Designing a minibinder against a Carboxydocella nucleotidyltransferase domain

A binder for this site faces a chemical problem: the surface mixes greasy side chains with acidic ones, and covering the former must not strand the latter away from water without a partner. The target is a polymerase beta nucleotidyltransferase domain-containing protein from Carboxydocella, and the binder is a 71-residue, three-helix protein. Every structure and binding effect described here is a computed prediction, not a measurement.

Target sequence: MSKESIYSLEDIKNKLEPIFRKFGLKRAAVFGSYARKEASMSSDVDLLVLLDDTFELEKYLKFEAAVKRALKKNVDILEYRCINPVMRDDILKEAIEIYGNKRQENTPGNS

Starting binder: QSKERERIYRRLLLRLFLVAKEYKKEAASGEGELEEALIEELESIYEEFESNGFSDEDFIEAINEVARLLQ

Folding the sequences together gives this model.
Amino acid sequence: MSKESIYSLEDIKNKLEPIFRKFGLKRAAVFGSYARKEASMSSDVDLLVLLDDTFELEKYLKFEAAVKRALKKNVDILEYRCINPVMRDDILKEAIEIYGNKRQENTPGNS
Amino acid sequence: QSKERERIYRRLLLRLFLVAKEYKKEAASGEGELEEALIEELESIYEEFESNGFSDEDFIEAINEVARLLQ
């Protein structure tokens, strides 16, 4: 199938969760057109991530490559500390969390 | 000591890379206020470099490394 498919948020979560776990992310959310349910075949996936202090440049680049490979789409990764203050409220309002470190319970495939 | 110093440097290098990446995207969009916010983050990174005993030469080297990665 074409790598330009329009993923559901559940698809994105399922594809990326193993990667988030492997790299030890604290939190991750989708924002932008995917979060607003306005994505087209050409839309980037916009990820907001919270990285812990184990991340350094090499680890981040491996993480970014793994994410892009898993989705086979353009992915725009924004780290929480780099959010433009002017747009911060808007981004955070629309963001839909897909991964968190709140000691997640099992989320069987009944979403 | 030198292990911790190197770890701190690599973390700061990541922060610098992420700021530069966002700056490159915002410069393409033409949003002036975004540049100011990124400058403030850059200043914060430099202060952390300084507070951890890194020289100005270390900071310049970090900038050059990031620039090469972002092309």

At the start, the binder's first helix lies along target Leu57, Tyr60 and Leu61, its second meets target Asn84 to Val86, and its third reaches target Leu57. Each mutant carries swaps in the binder and is compared with the parent, the best design so far.

We begin with F17Y and E26H, and the predicted effect is positive. In the first helix, Tyr17 keeps the phenylalanine's packing against target Leu57, Tyr60 and Leu61, while His26 reaches target Met87, where glutamate had no lasting contact. Either swap may be responsible, and both enter the parent.

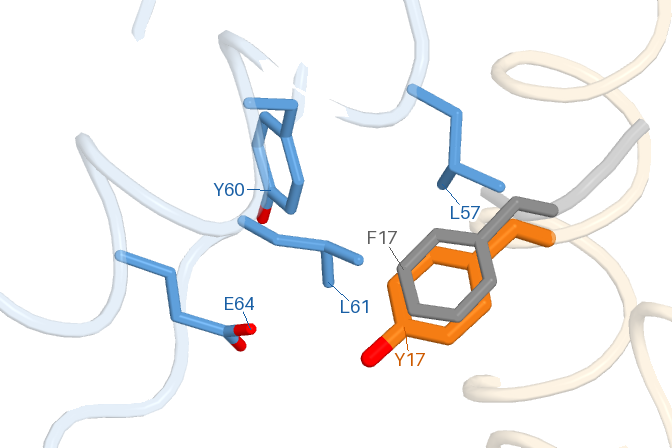
F17Y beside target Leu57, Tyr60, Leu61 and Glu64, with the old side chain gray, the new one orange and target residues blue. The close-ups each come from a single predicted structure, whose polar contacts are dashed; a bond that most other predictions lack is treated as absent in the text.

L14Y with K21A gives a large predicted loss. Binder Leu14 sits against target residues 55 to 57 and Tyr60; the bulkier tyrosine instead meets Leu51, Tyr60, Glu79 and Cys82 in a different pose. Alanine also gives up Lys21's hydrogen bond to target Tyr60 and salt bridge to Glu64. The parent stays.

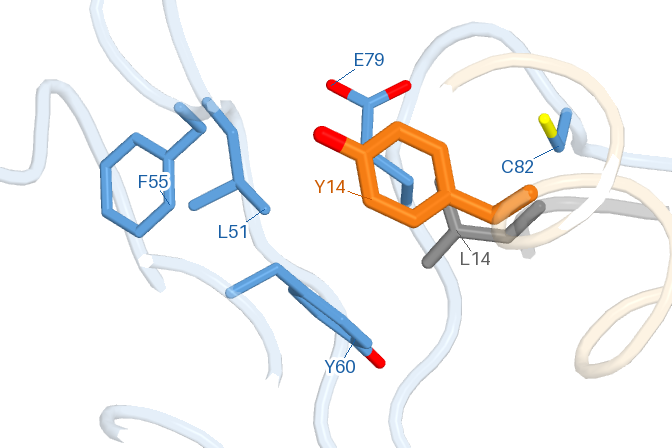
L14Y with target Leu51, Phe55, Tyr60, Glu79 and Cys82, the old binder overlaid on the new pose.

L18F with L34F is expected to help. Binder Phe18 keeps leucine's contacts with target Tyr60, Glu79 and Cys82 and extends to Leu51. On the second helix, Phe34 still rests on target Asn84 and Met87 and adds a backbone-mediated hydrogen bond to Asn84. The larger rings plausibly fill these spaces better, and both are carried forward.

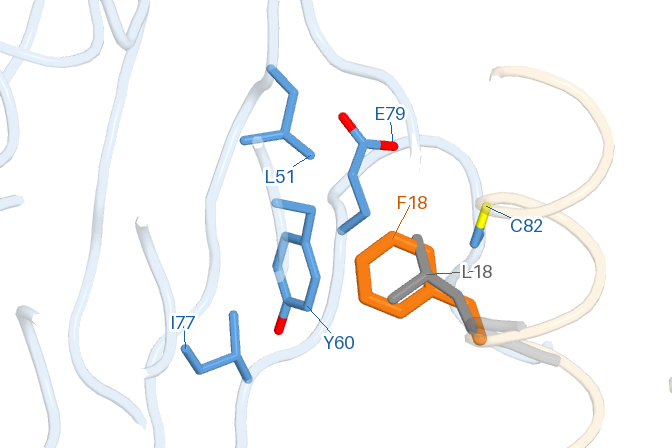
L18F among target Leu51, Tyr60, Ile77, Glu79 and Cys82.

The second-helix pair E33D and E41L is predicted to be very damaging. Binder position 33 only grazes target Val86 either way, and Leu41 brushes Cys82, Asn84 and Pro85 without packing firmly. Binder Arg11 loses its hydrogen bond to the backbone of target Asp53, but these small changes hardly explain the size of the loss.

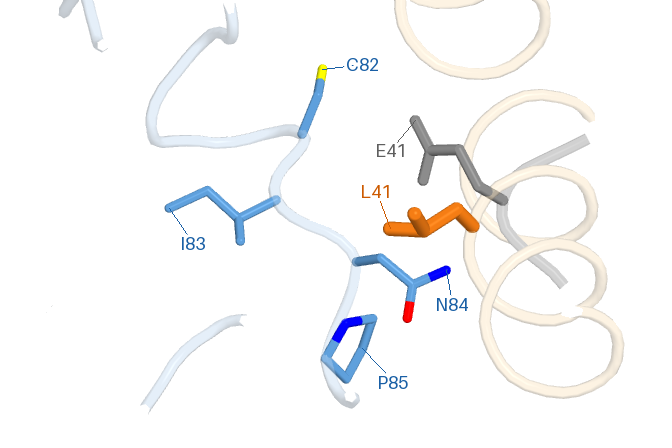
E41L near target Cys82, Ile83, Asn84 and Pro85.

For K21H with L69A, the predicted effect is negative. Binder Lys21 reaches both target Glu64 and the backbone of Ile77, whereas the shorter, mostly neutral histidine just skims Asp76. On the third helix, alanine gives up most of Leu69's cover of target Leu57 and Leu61.

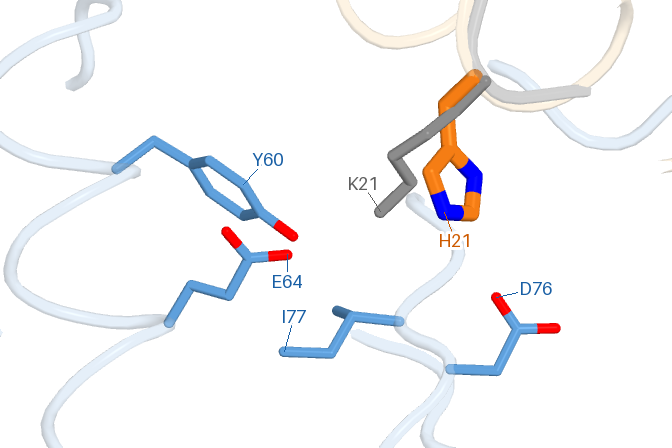
K21H with target Tyr60, Glu64, Asp76 and Ile77.

E22M with E33H is expected to hurt. Binder Met22 removes a negative charge near target Asp76, keeps contact with Leu78 and adds Met87, while His33 remains marginal at target Val86. These changes look harmless, so the contacts leave the result unexplained.

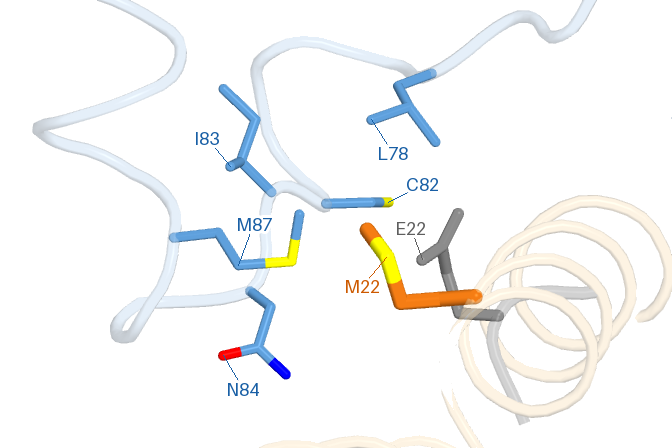
E22M near target Leu78, Cys82, Ile83, Asn84 and Met87.

Y17E, F18R and E41K together bring a severe predicted loss. No reliable pose emerges, so there are no new contacts to read. In the parent, Tyr17 covers target Leu57, Tyr60 and Leu61 and by now hydrogen-bonds to Glu64. Replacing both it and binder Phe18 with charges probably removes the interface's hydrophobic center.

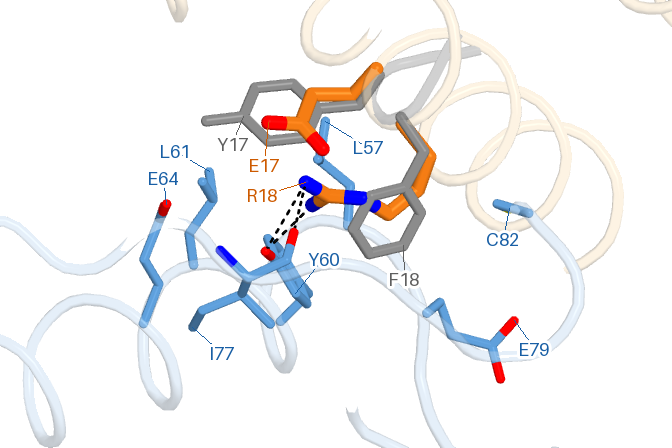
F18R and Y17E with target Leu57, Tyr60, Leu61, Glu64, Glu79 and Cys82.

F18Y with E33L is expected to hurt badly. Binder Tyr18 leaves target Leu51, Tyr60 and Glu79, touching only Leu78 and Cys82, and Leu33 finds no steady partner. Binder Glu22 also lets go of target Leu78, and Phe34 of Asn84. The added hydroxyl may not fit where the plain ring does.

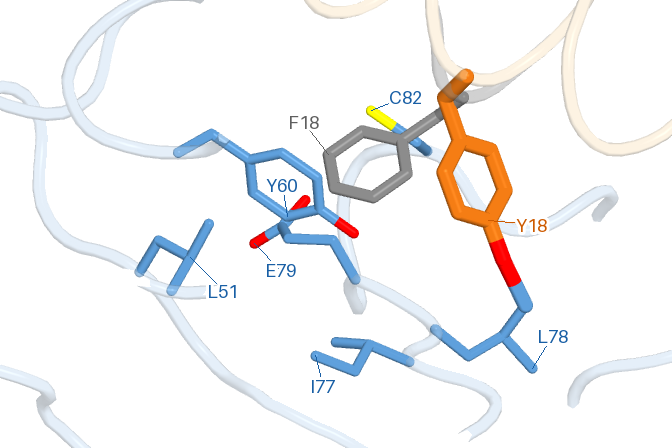
F18Y with target Leu51, Tyr60, Leu78, Glu79 and Cys82.

With R10H and F34M, the predicted effect is strongly negative. In the parent's first helix, Arg10 forms a salt bridge to target Glu56 and a backbone-to-backbone hydrogen bond with Leu57. The pose now shifts, placing His10 on target Leu78, Ile83 and Met87, and Met34 loses the phenylalanine's hold altogether. Two separate anchors have gone at once.

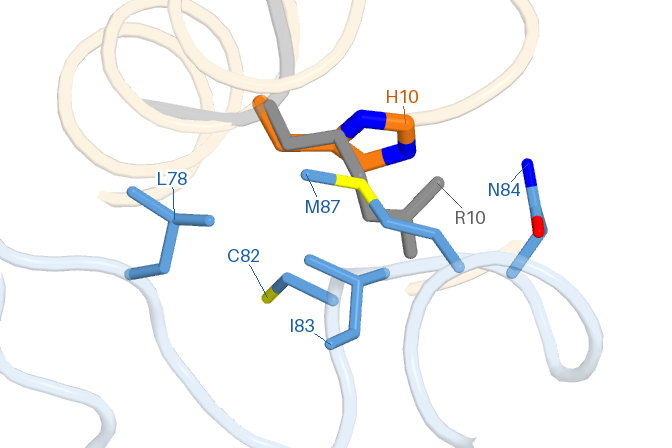
R10H with target Leu78, Ile83 and Met87, the old binder overlaid on the new pose.

R10Q with R11V produces a large predicted loss. The two binder arginines hold the target loop around Asp53 and Glu56. Without them the pose changes, with Gln10 on target Leu78, Ile83 and Met87 and Val11 on Asp76 and Leu78. Removing both positive charges may release this acidic loop.

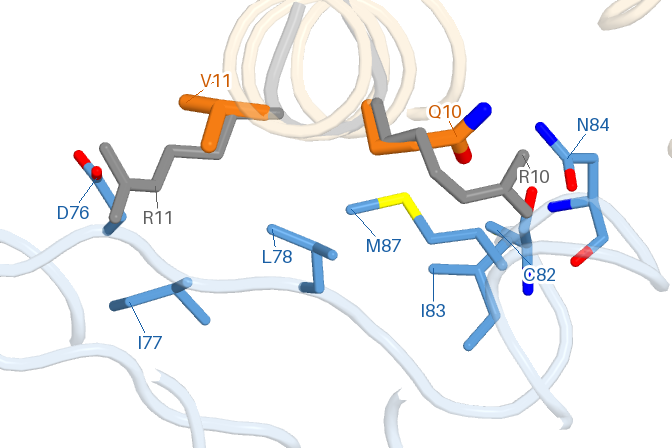
R10Q and R11V with target Asp76, Leu78, Ile83 and Met87, the old binder overlaid on the new pose.

R10S with F18L is predicted to be highly damaging. In an altered pose, binder Ser10 trades target Glu56 and Leu57 for Leu78 and the backbone of Asn84, while Leu18 meets Leu57 and Tyr60. Leucine served at 18 in the original pose, which casts some suspicion on the serine.

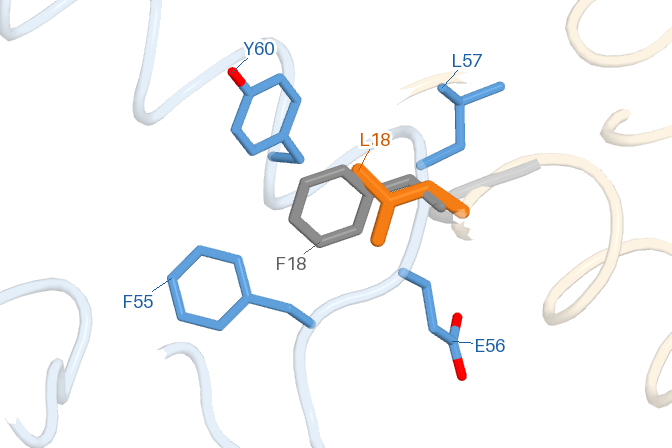
F18L with target Phe55, Glu56, Leu57 and Tyr60, the old binder overlaid on the new pose.

L13I with L69M gives a steep predicted loss. Both binder positions still touch target Leu57, but Met69 no longer covers Leu61, and binder Tyr17 loses both Leu61 and its hydrogen bond to Glu64. Even conservative swaps can apparently unsettle a neighbor.

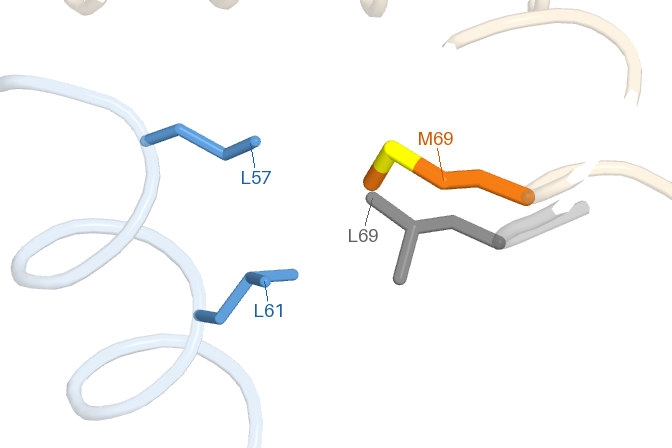
L69M beside target Leu57 and Leu61.

F18R with A37N is expected to hurt greatly. Binder Arg18 gains a salt bridge to target Glu79, but abandons Leu51 and Tyr60 and lies near the like-charged Arg81. Asn37 stays on target Pro85, while binder Phe34 loses its hydrogen bond to Asn84. An ion pair seems a poor exchange for aromatic packing here.

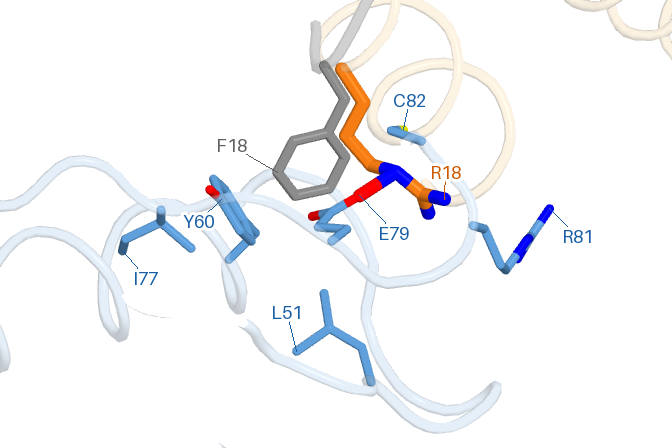
F18R among target Leu51, Tyr60, Glu79, Arg81 and Cys82.

R11V with E22Q yields a predicted gain. Binder Val11 gives up arginine's hydrogen bond to target Asp53 and only brushes Phe55 and Glu56. Gln22 stays on target Leu78, removes the repulsion with Asp76 and hydrogen-bonds to the backbone of Cys82 and Asn84, which methionine's side chain cannot do. The glutamine is the likelier contributor, and both swaps join the parent. Since Val11 is acceptable here, Gln10 becomes the main suspect in their earlier pairing.

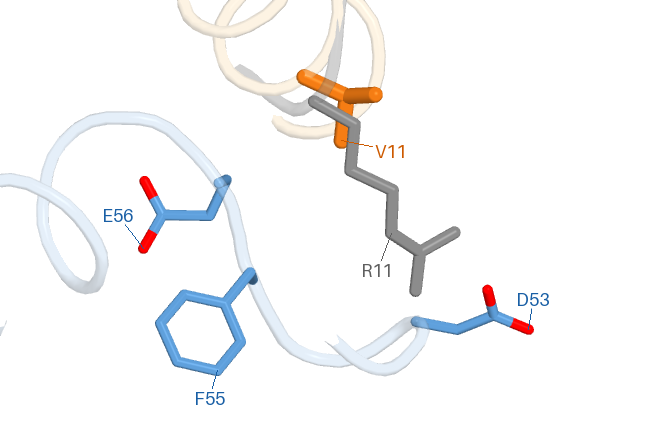
R11V beside target Asp53, Phe55 and Glu56.

Y17G with E33I has a strongly negative predicted effect. Binder Gly17 retains only a trace of contact with target Leu57, and Ile33 merely grazes Val86. Binder Arg10, Lys21 and Gln22 each lose a hydrogen bond to the target backbone, although Lys21 gains packing on Tyr60. Glycine probably leaves a cavity and loosens the helix.

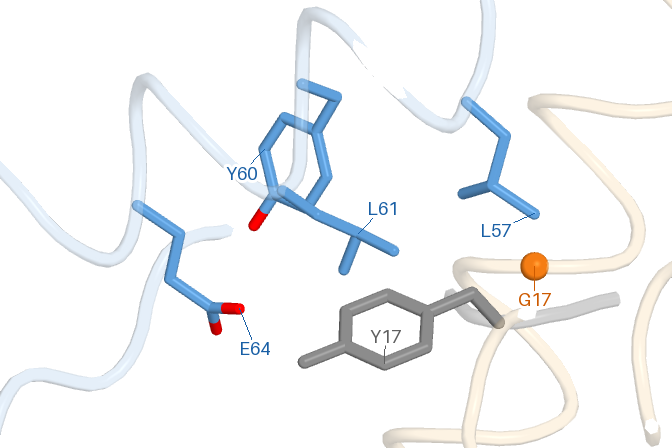
Y17G with target Leu57, Tyr60, Leu61 and Glu64.

I8A with R10M is predicted to be tolerated, with essentially no change, so the parent stays. Binder position 8 has no steady target contact either way. Met10 loses the salt bridge but keeps the packing on target Glu56 and the backbone bond with Leu57, while binder Arg7 picks up target Thr54. A long, flexible chain may therefore matter more than charge at 10.

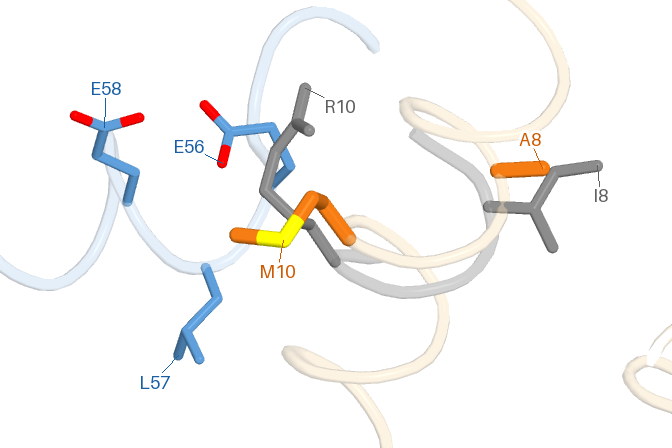
R10M and I8A with target Glu56, Leu57 and Glu58.

Y17Q with F34V leads to a major predicted loss. Binder Gln17 only skims target Leu57, Tyr60 and Glu64, and Val34 no longer holds Asn84 or Met87. Hydrogen-bonding ability alone appears not to replace the ring at 17, though the two losses cannot be separated.

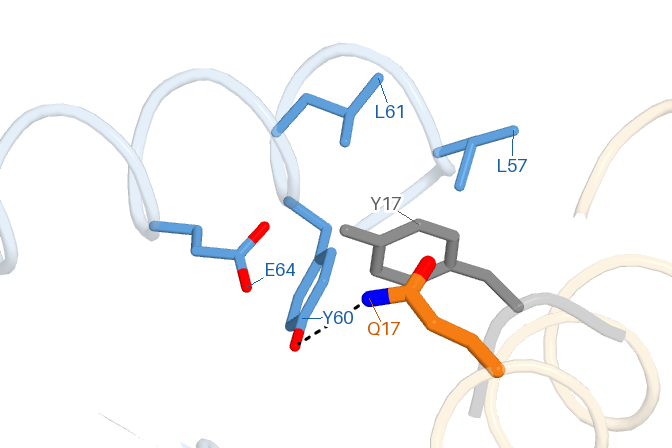
Y17Q with target Leu57, Tyr60, Leu61 and Glu64.

The combination I8A, L13A and E41Q is predicted to be advantageous. Binder Ala8 stays clear of the target, and Ala13 keeps little of leucine's contact with target Leu57. Gln41, unlike the glutamate, hydrogen-bonds to the backbone of target Cys82, a plausible source of the gain. All three are kept.

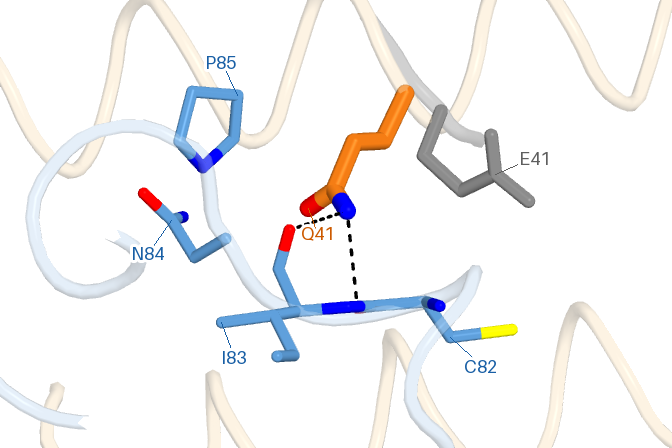
E41Q beside target Cys82, Ile83, Asn84 and Pro85.

L14V with E65D is expected to hurt considerably. Binder Val14 keeps target Glu56 and Leu57 but loses Phe55 and Tyr60, and Asp65 loses a faint touch on Leu57. Binder Arg7 and Arg10 lose polar links to the target, despite new packing by Val11 and Phe18. Valine is probably too short for this spot.

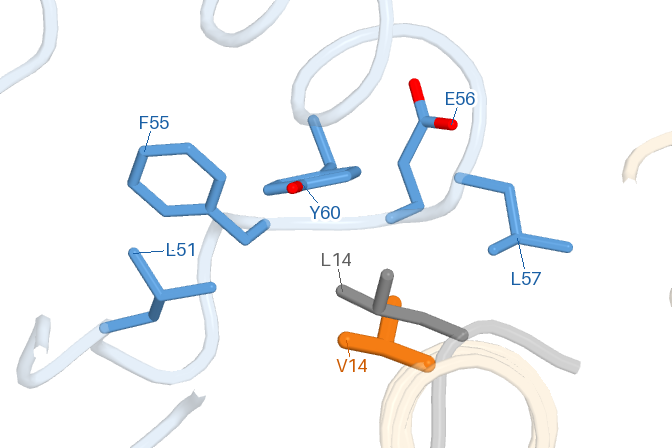
L14V among target Leu51, Phe55, Glu56, Leu57 and Tyr60.

The best design overall carries I8A, R11V, L13A, F17Y, L18F, E22Q, E26H, L34F and E41Q. It has a confidently modelled interface and a large predicted gain over the start.

Final binder: QSKERERAYRVLALRLYFVAKQYKKHAASGEGEFEEALIEQLESIYEEFESNGFSDEDFIEAINEVARLLQ

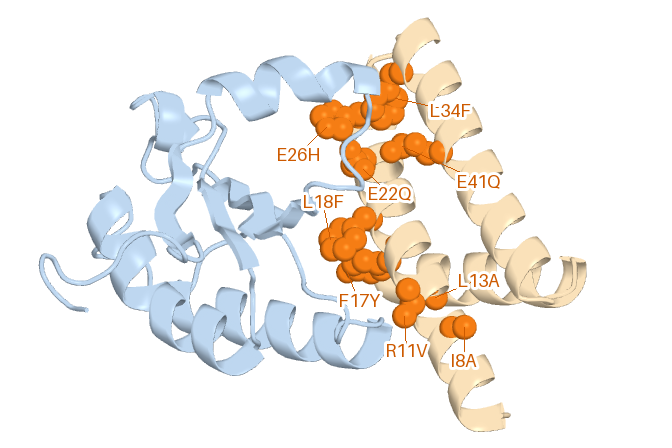
The final complex, with the target pale blue, the binder pale orange and side chains that differ from the start as orange spheres.

The predictions favor a hydrophobic center built from binder Leu14, Tyr17 and Phe18 around target Tyr60, with Leu69 covering target Leu57 and Leu61, and Phe34 on target Asn84 and Met87. Around it, they favor a long arginine or methionine at binder position 10, Lys21 reaching target Glu64, and neutral glutamines at 22 and 41 bonding to the target backbone from Cys82 to Asn84. Binder positions 8, 11 and 13 accept smaller side chains.

Because swaps came in groups, the warnings are inferences. The predictions argue against resizing binder Leu14 or Leu69, removing the ring at 17 or 34, placing a charge or hydroxyl at 18, and shortening the side chains at 10 or 21.